# Fitting a nanobody to a MarR family regulator

A protein surface that mixes charged side chains, exposed backbone and small nonpolar patches poses a chemical problem: a binder has to cover the nonpolar parts without stranding polar groups that water would otherwise satisfy. The site here was such a surface, on a MarR family winged helix-turn-helix transcriptional regulator from Pseudomonadota. All structures and outcomes were model predictions, and experiments might show different effects on binding.

Target sequence: MAEHIADPEADRTLTLAGDLRVALGAVIRRLRDQANPGDLTWSQKSVLSRIEREGPATISALARAEGVRPQSMGATVSGLETAGWLHGAPDPNDGRQTVLSLTPACVDMIRA

Starting nanobody: EVQLVESGGGLVQAGGSLRLSCVASGIDVDKYLLAWYRQPPGNERDWVATIYLRFPRYADSVKGRFTVSRDNAKNTLYLQMNSLEPEDTATYYCWDGYNNIWGQGTLVTVSS

Predicted starting complex, target first:
């Protein structure tokens, strides 16, 4: 039985392995985005799927849920709006924020 | 052309109920971002409720008393208003948030 023992070398190795996994994930995501420029990126697909499952959301709520900075989410959302998959409207509770929803074309695509 | 036609307004005593209808043409109510707004006499237009797919949202002032819904077969958006108060007196408007199209409004008067 492998016992979990407080071992400074093993704990540092686990931390480094976790950091490498995160860094590799970011690289893989970037490569997939570049390899399919006409298709939606993984980040874009994740955003569309989340809005479909959970309803309209602000950029800040999406950024928190997807684990990215608001600036990165802003870029992802902008690409989806330009492509015709997302629509932004002012939040009725805070007109300074934008609430994102799927366009009718996106809903049609998901239902097909 | 997109058109929204509200109906169902009228005079009702405080504590009463009323159901508003918004018949849509040119869009499908089941995949568009749709909302109810109201404009009290001499005041600005206020958000009341939004429905997007299966996700309703409500202003705090109407939560628990009003219910937004739709009938896809009739392509109609509804606002069920219960426990009406004189402060609910307003012209109620249906709004298509994707095309930014408004209906003509229907007047609701709640008397003491």
């Amino acid at each position: 039985m492998a016992e979990h023992i407080a071992d400074p070398e093993a704990d540092r190795t686990l931390t480094l392995a976790g950091d490498l996994r995160v860094a590799l994930g970011a690289v893989i995501r970037r490569l997939r985005d570049q390899a399919n420029p006409g298709d939606l990126t993984w980040s874009q697909k994740s955003v569309l799927s989340r809005i479909e499952r959970e309803g309209p959301a602000t950029i800040s709520a999406l950024a928190r849920a997807e684990g990215v900075r608001p600036q990165s989410m802003g870029a992802t959302v902008s690409g989806l709006e330009t492509a015709g998959w997302l629509h932004g409207a002012p939040d009725p509770n805070d007109g300074r924020q934008t609430v994102l929803s799927l366009t009718p074309a996106c809903v049609d695509m998901i239902r097909a | 052309e997109v058109q929204l036609v509200e109906s169902g307004g009228g005079l009702v005593q405080a504590g009463g109920s009323l159901r508003l209808s918004c018949v849509a043409s040119g869009i499908d109510v089941d995949k568009y971002l749709l909302a109810w707004y109201r404009q009290p006499p001499g005041n600005e237009r206020d958000w009341v409720a939004t429905i997007y797919l299966r996700f309703p949202r409500y202003a705090d002032s109407v939560k628990g008393r009003f219910t937004v819904s739709r009938d896809n077969a009739k392509n109609t958006l509804y606002l069920q208003m219960n426990s009406l108060e004189p402060e609910d007196t307003a012209t109620y408007y249906c709004w298509d948030g994707y095309n930014n199209i408004w209906g003509q409004g229907t007047l609701v008067t709640v008397s003491s």

Residues are numbered sequentially along each chain, not by an antibody scheme. At the start, the binder's CDR1 loop met the target helix bearing Pro104, Val107, Asp108 and Arg111. CDR2 lay against target residues 52 to 56, where a helix runs into a loop, and against the strand carrying Ser101 and Leu102. CDR3 met target His87, Thr103 and Pro104. Each round mutated the working design, the best binder so far, and was compared with it.

## Round 1

Asp30→Gln/Phe55→His was predicted to be harmful. In CDR1, Asp30 had formed a salt bridge and a backbone hydrogen bond with target Arg111, which the neutral glutamine only grazed. In CDR2, His55 added hydrogen bonds to the backbone of target Glu52 and Arg53, but gave up the phenylalanine's contact with target Pro56. Binder Arg57 also lost its salt bridge to target Asp91. The lost charge pairs may have outweighed the new bonds.

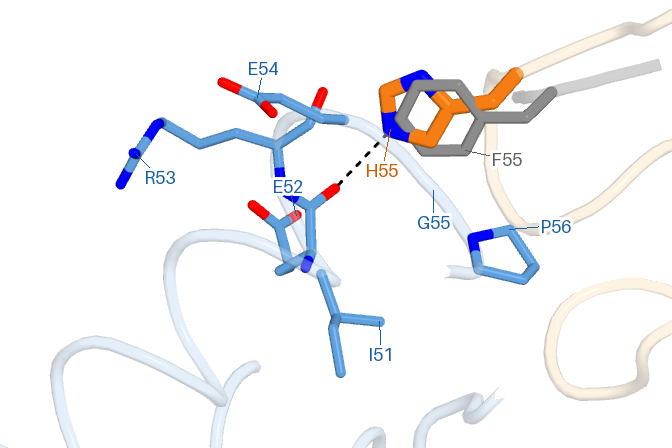
Phe55→His beside target residues 51 to 56, with the old side chain gray, the new one orange and the target blue. These views use one predicted model apiece and draw its polar contacts as dashes; the discussion ignores those that don't recur across predictions.

## Round 2

Tyr52→Asp/Phe55→Asp brought a large predicted loss, and the model could not place the variant reliably. These CDR2 rings had covered target residues 53 to 56, Ser101 and Leu102. Removing them while adding negative charge near target Glu52 and Glu54 probably cost packing and introduced repulsion.

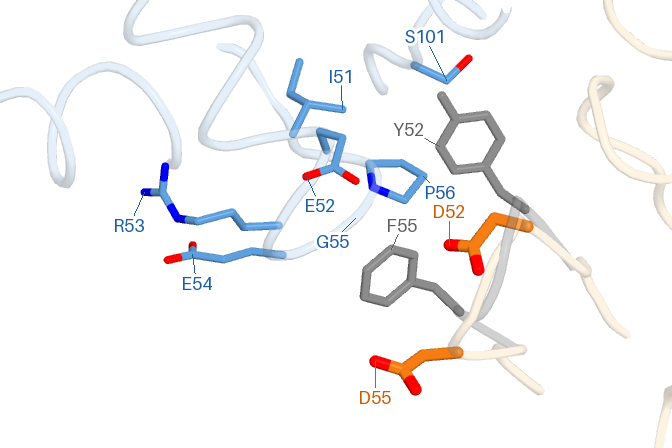
Tyr52→Asp/Phe55→Asp laid onto the earlier pose, near target Glu52, Glu54, Pro56 and Ser101.

## Round 3

With Tyr52→Gln/Phe55→His, the nanobody was more likely to bind, by the model. Gln52 covered less surface than tyrosine but kept the hydrogen bond to the backbone of target Leu102. His55 lay against target Glu54 and Gly55 and bonded to the backbone of target Glu52 and Arg53. Carbonyls at the end of a helix lack partners within it, so a ring that donates hydrogen bonds plausibly suited this spot. Neither mutation was tested alone, and both entered the working design.

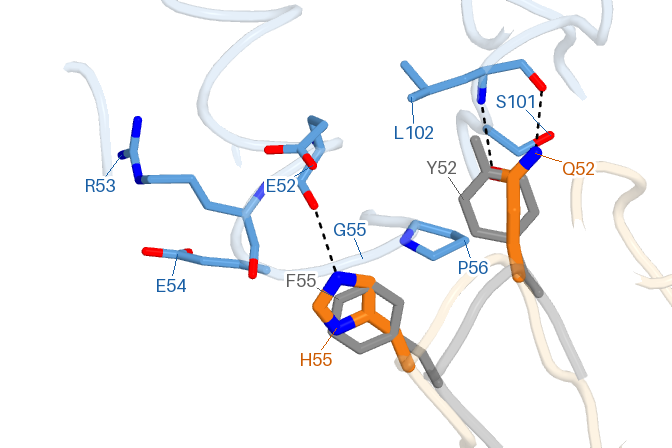
Tyr52→Gln/Phe55→His with target residues 52 to 56, Ser101 and Leu102.

## Round 4

Asp30→Asn/Arg54→Thr was predicted to be deleterious. Asn30 preserved the backbone hydrogen bond to target Arg111 but could not form the salt bridge. Binder Arg54, in CDR2, had only brushed target Glu52 in the working design, and threonine made no lasting contact. As in round 1, a loss accompanied removal of the charge at binder position 30.

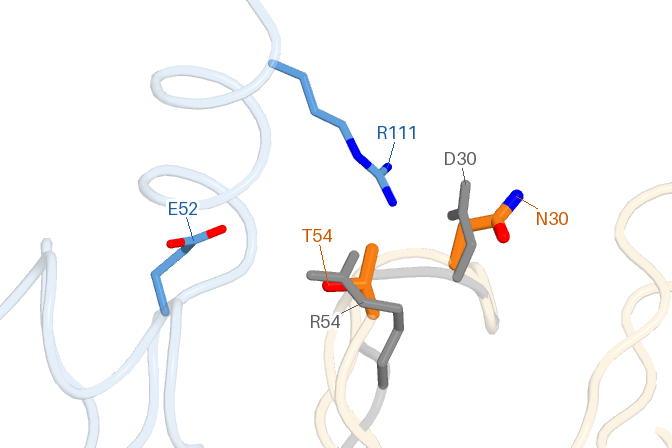
Asp30→Asn/Arg54→Thr with target Glu52 and Arg111.

## Round 5

Leu33→Trp/Tyr98→Met made the nanobody much less likely to bind, by the model. In CDR1, Trp33 extended leucine's contact with target Ser101 to target Pro56 and Val99. In CDR3, however, Met98 held only target His87, whereas tyrosine had also reached Thr103 and Pro104. Framework Trp47 left target Pro92 and Asn93. The missing tyrosine ring or the bulk of tryptophan could have been responsible.

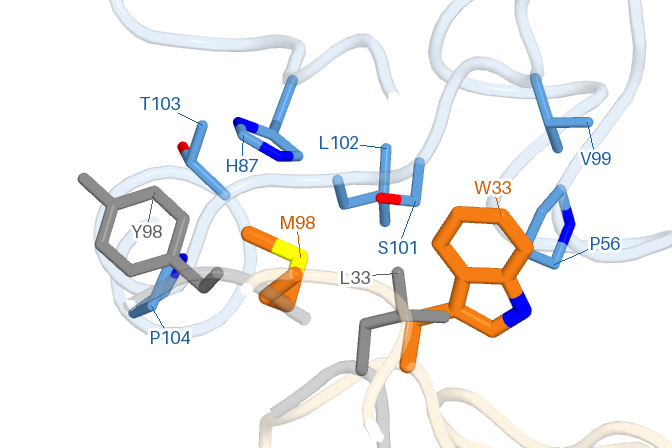
Leu33→Trp/Tyr98→Met with target Pro56, His87, Val99, Ser101, Thr103 and Pro104.

## Round 6

A predicted loss followed Leu33→Asp/Tyr98→Ile. Asp33 traded nonpolar packing for hydrogen bonds to target His87 and Ser101. Ile98 touched target His87 and Pro104 but not Thr103, and binder Gly97 lost its backbone hydrogen bond to target His87. The new bonds may not have repaid the cost of taking a carboxylate out of water.

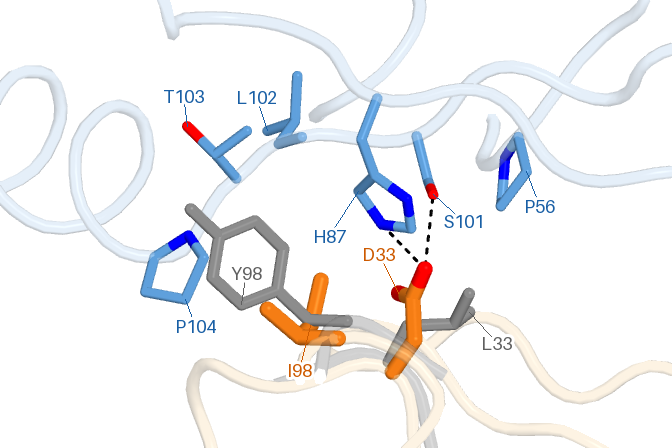
Leu33→Asp/Tyr98→Ile with target His87, Ser101, Thr103 and Pro104.

## Round 7

Leu33→Phe/Pro56→Ile was predicted to be beneficial. Phe33 spanned target Pro56, Val99 and Ser101, as tryptophan had, but this time binder Tyr98 remained in place. A flat, nonpolar ring was a reasonable match for that largely nonpolar patch. Binder position 56, in CDR2, made no persistent contact before or after, so phenylalanine was the likelier contributor, although an effect on loop shape could not be excluded. Both mutations were carried forward.

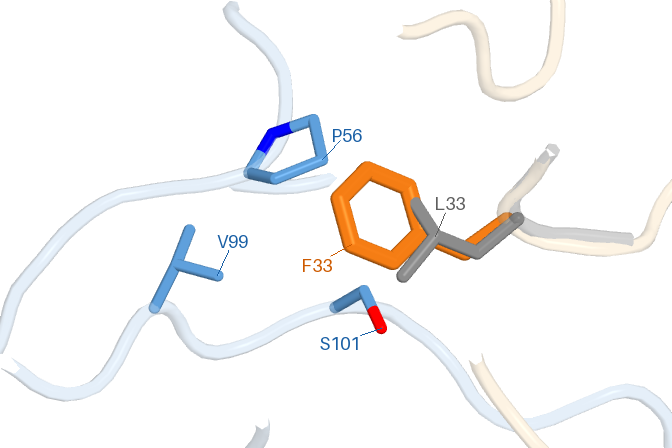
Leu33→Phe with target Pro56, Val99 and Ser101.

## Round 8

Thr50→Gln/Tyr98→Pro was predicted to be very harmful. Thr50, in CDR2, had rested against target Pro92, while glutamine merely skimmed target Pro56. Pro98 touched and made a backbone hydrogen bond with target His87, but left Thr103 and Pro104 behind. The nanobody shifted on the site, and its Trp47 came away from target Pro92 and Asn93, suggesting a disturbance well beyond the mutated side chains.

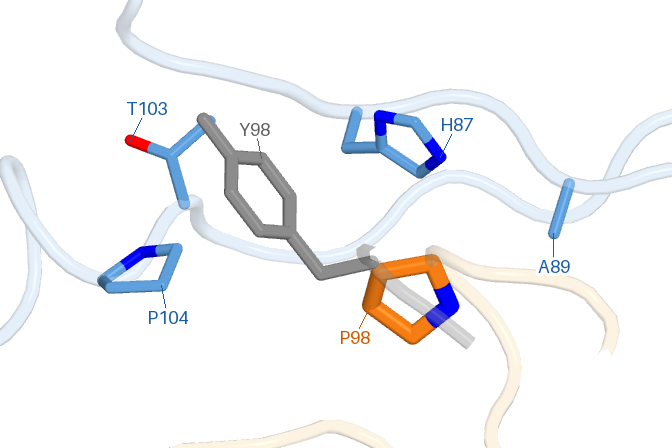
Tyr98→Pro with target His87, Ala89, Thr103 and Pro104.

## Round 9

Tyr32→Lys/Tyr98→Glu left the nanobody less likely to bind, by the model. Lys32, in CDR1, still touched target Pro104, but Glu98 retained only target His87, and binder Asp30 lost its backbone hydrogen bond to target Arg111. Flexible, charged side chains were probably a poorer cover for the target's proline than aromatic rings.

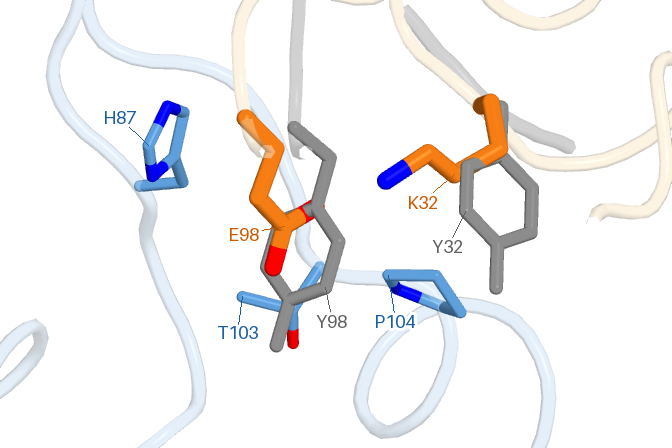
Tyr32→Lys/Tyr98→Glu with target His87, Thr103 and Pro104.

## Round 10

For Gln52→Ala/His55→Phe, the predicted loss was large. Ala52 touched target Pro56 but no longer bonded to the backbone of target Leu102. Phe55 still lay against target Glu54 and Gly55 but could not bond to the backbone of Glu52, and the binder changed its seating. The starting design had accommodated Phe55 alongside a hydrogen-bonding Tyr52, so removing donors from both positions may have been what unsettled CDR2.

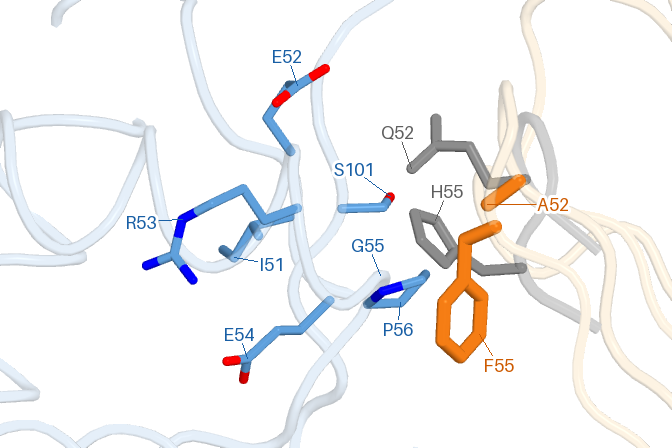
Gln52→Ala/His55→Phe with target residues 51 to 56 and Ser101.

## Round 11

Phe33→Gly/Gln52→Arg was predicted to be strongly deleterious, and no trustworthy binding arrangement emerged. Glycine removed the ring that had covered target Pro56, Val99 and Ser101. Arginine may have been too long for the space where glutamine had bonded to target Leu102, though without a reliable structure this remained conjecture.

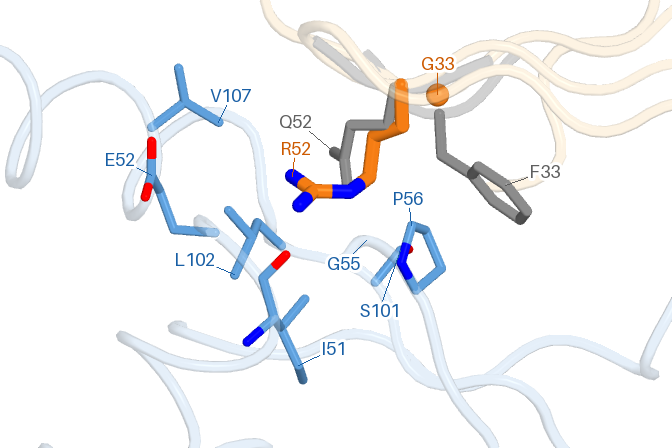
Phe33→Gly/Gln52→Arg laid onto the earlier pose, near target Pro56, Ser101 and Leu102.

## Round 12

Lys31→Arg/Tyr32→Ile gave a predicted loss. In CDR1, Arg31 kept lysine's salt bridge to target Asp108 and its contact with Val107, but not that with Pro104. Ile32 scarcely reached target Pro104, and binder Trp47 left target Pro92 and Asn93. Conserving the charge was apparently not enough when packing thinned.

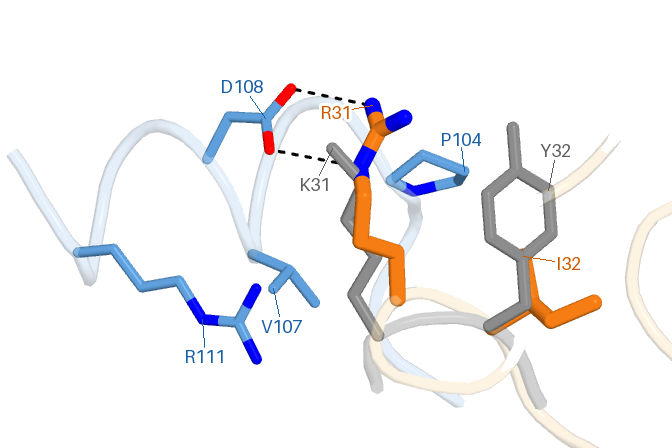
Lys31→Arg/Tyr32→Ile with target Pro104, Val107, Asp108 and Arg111.

## Round 13

Tyr32→His/Gly97→Ser produced a predicted gain. His32 kept a ring against target Pro104, and Ser97, in CDR3, kept the backbone hydrogen bond to target His87, while binder Lys31 lost touch with target Pro104. These contacts did not explain the gain, though serine might have stiffened the loop. Both mutations joined the working design.

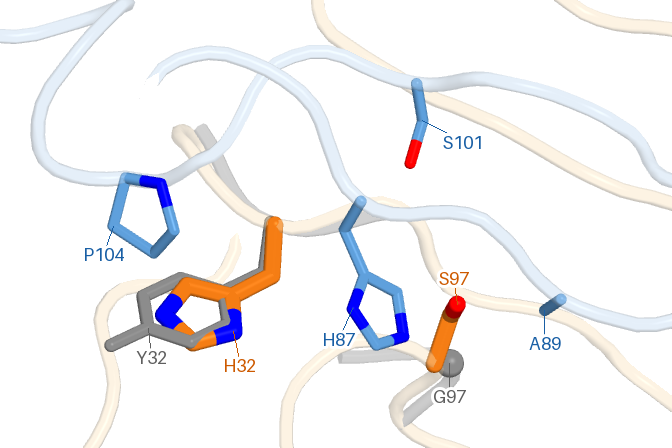
Tyr32→His/Gly97→Ser with target His87, Ala89, Ser101 and Pro104.

## Round 14

By the model, Phe33→Gly/Ser97→Gln was far less likely to bind. Gly33 left target Pro56, Val99 and Ser101 without their aromatic cover. Gln97 touched target Ala89 and hydrogen-bonded to Ser101, but lost the backbone bond to target His87, and the binder moved. The new polar contact seemed a poor substitute for what had been removed.

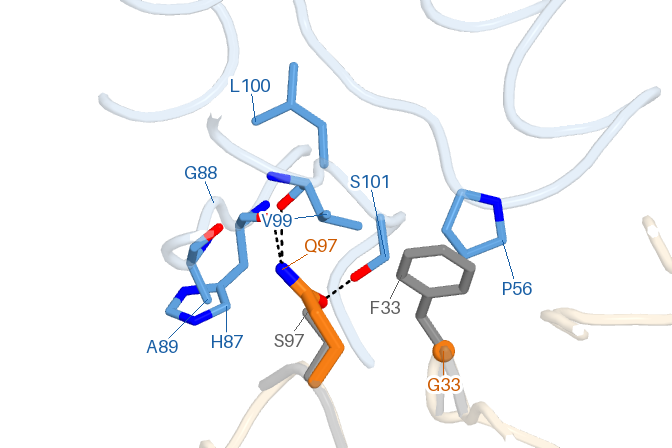
Phe33→Gly/Ser97→Gln, with the old binder laid onto the new pose, near target Pro56, His87, Ala89, Val99 and Ser101.

## Round 15

His32→Met/Phe33→Gln was predicted to be harmful. Met32 maintained contact with target Pro104. Gln33 hydrogen-bonded to target Ser101 but did not reach Pro56 or Val99, and binder Trp95 left target Ala89. As with aspartate in round 6, a polar group at binder position 33 found a partner, yet probably offered less than nonpolar packing did.

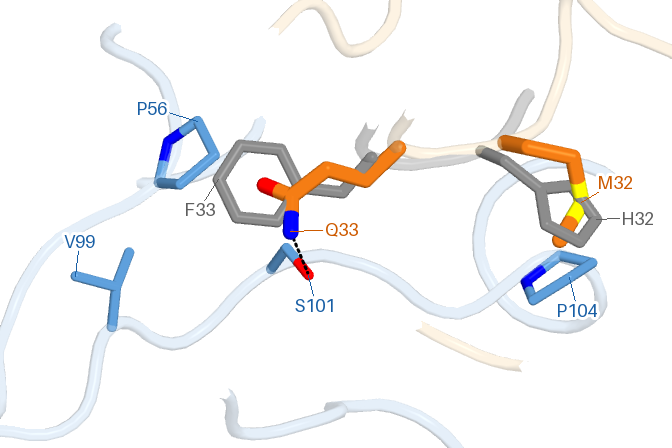
His32→Met/Phe33→Gln with target Pro56, Val99, Ser101 and Pro104.

## Round 16

Asp30→Trp/Ser97→Gln resulted in a large predicted loss. Trp30 lay against target Val107 and Arg111, at the expense of the salt bridge and backbone hydrogen bond. Gln97 again bonded to target Ser101 instead of His87, and binder Trp95 lost contact with target Ala89. Since the loss was large here even with Phe33 intact, glutamine may have been too bulky for position 97, although it was never tested alone.

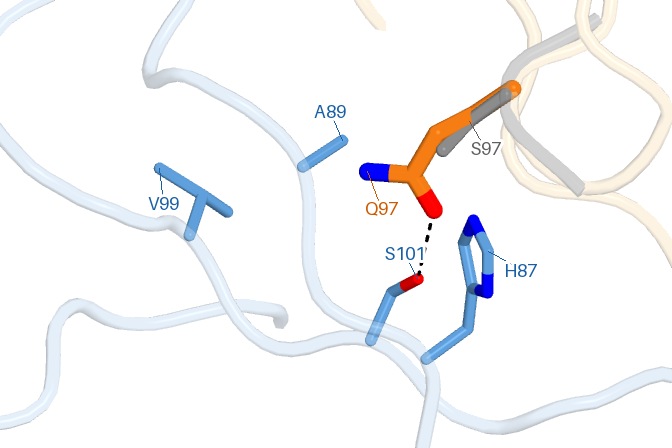
Ser97→Gln with target His87, Ala89, Val99 and Ser101.

## What the predictions favored

The best design came from round 13 and carried Tyr32→His/Leu33→Phe/Tyr52→Gln/Phe55→His/Pro56→Ile/Gly97→Ser. By the model, it was far more likely to bind than the starting nanobody, and its interface was predicted with confidence.

Final nanobody: EVQLVESGGGLVQAGGSLRLSCVASGIDVDKHFLAWYRQPPGNERDWVATIQLRHIRYADSVKGRFTVSRDNAKNTLYLQMNSLEPEDTATYYCWDSYNNIWGQGTLVTVSS

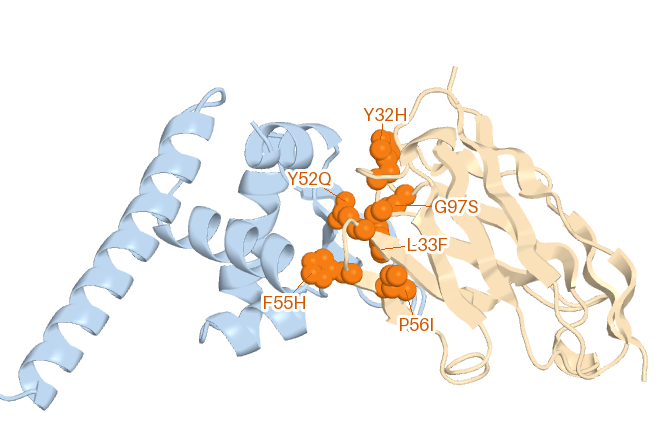
The whole final complex, with the target pale blue, the binder pale orange and side chains that differ from the start as orange spheres.

Because mutations came in pairs, the preferences at single positions were inferences. The predictions favored complementary charges along the target's helices: binder Asp30 opposite Arg111, Lys31 opposite Asp108 and, less consistently, Arg54 opposite Glu52. In CDR2 they favored uncharged hydrogen-bond donors facing exposed backbone, with Gln52 at target Leu102 and His55 at target Glu52.

Elsewhere they favored rings: binder Phe33 over target Pro56, Val99 and Ser101, His32 against target Pro104, and Tyr98 across target His87, Thr103 and Pro104. A small residue at binder position 97 preserved the backbone bond to target His87, while binder Tyr37, Trp47 and Thr50 supported the target's Pro92 loop.

The predictions argued against removing the charge of binder Asp30, replacing Tyr98, putting glycine or a polar side chain at position 33, or enlarging position 97 to glutamine. At binder positions 52 and 55, they disfavored introducing charge or stripping both of their hydrogen-bond donors.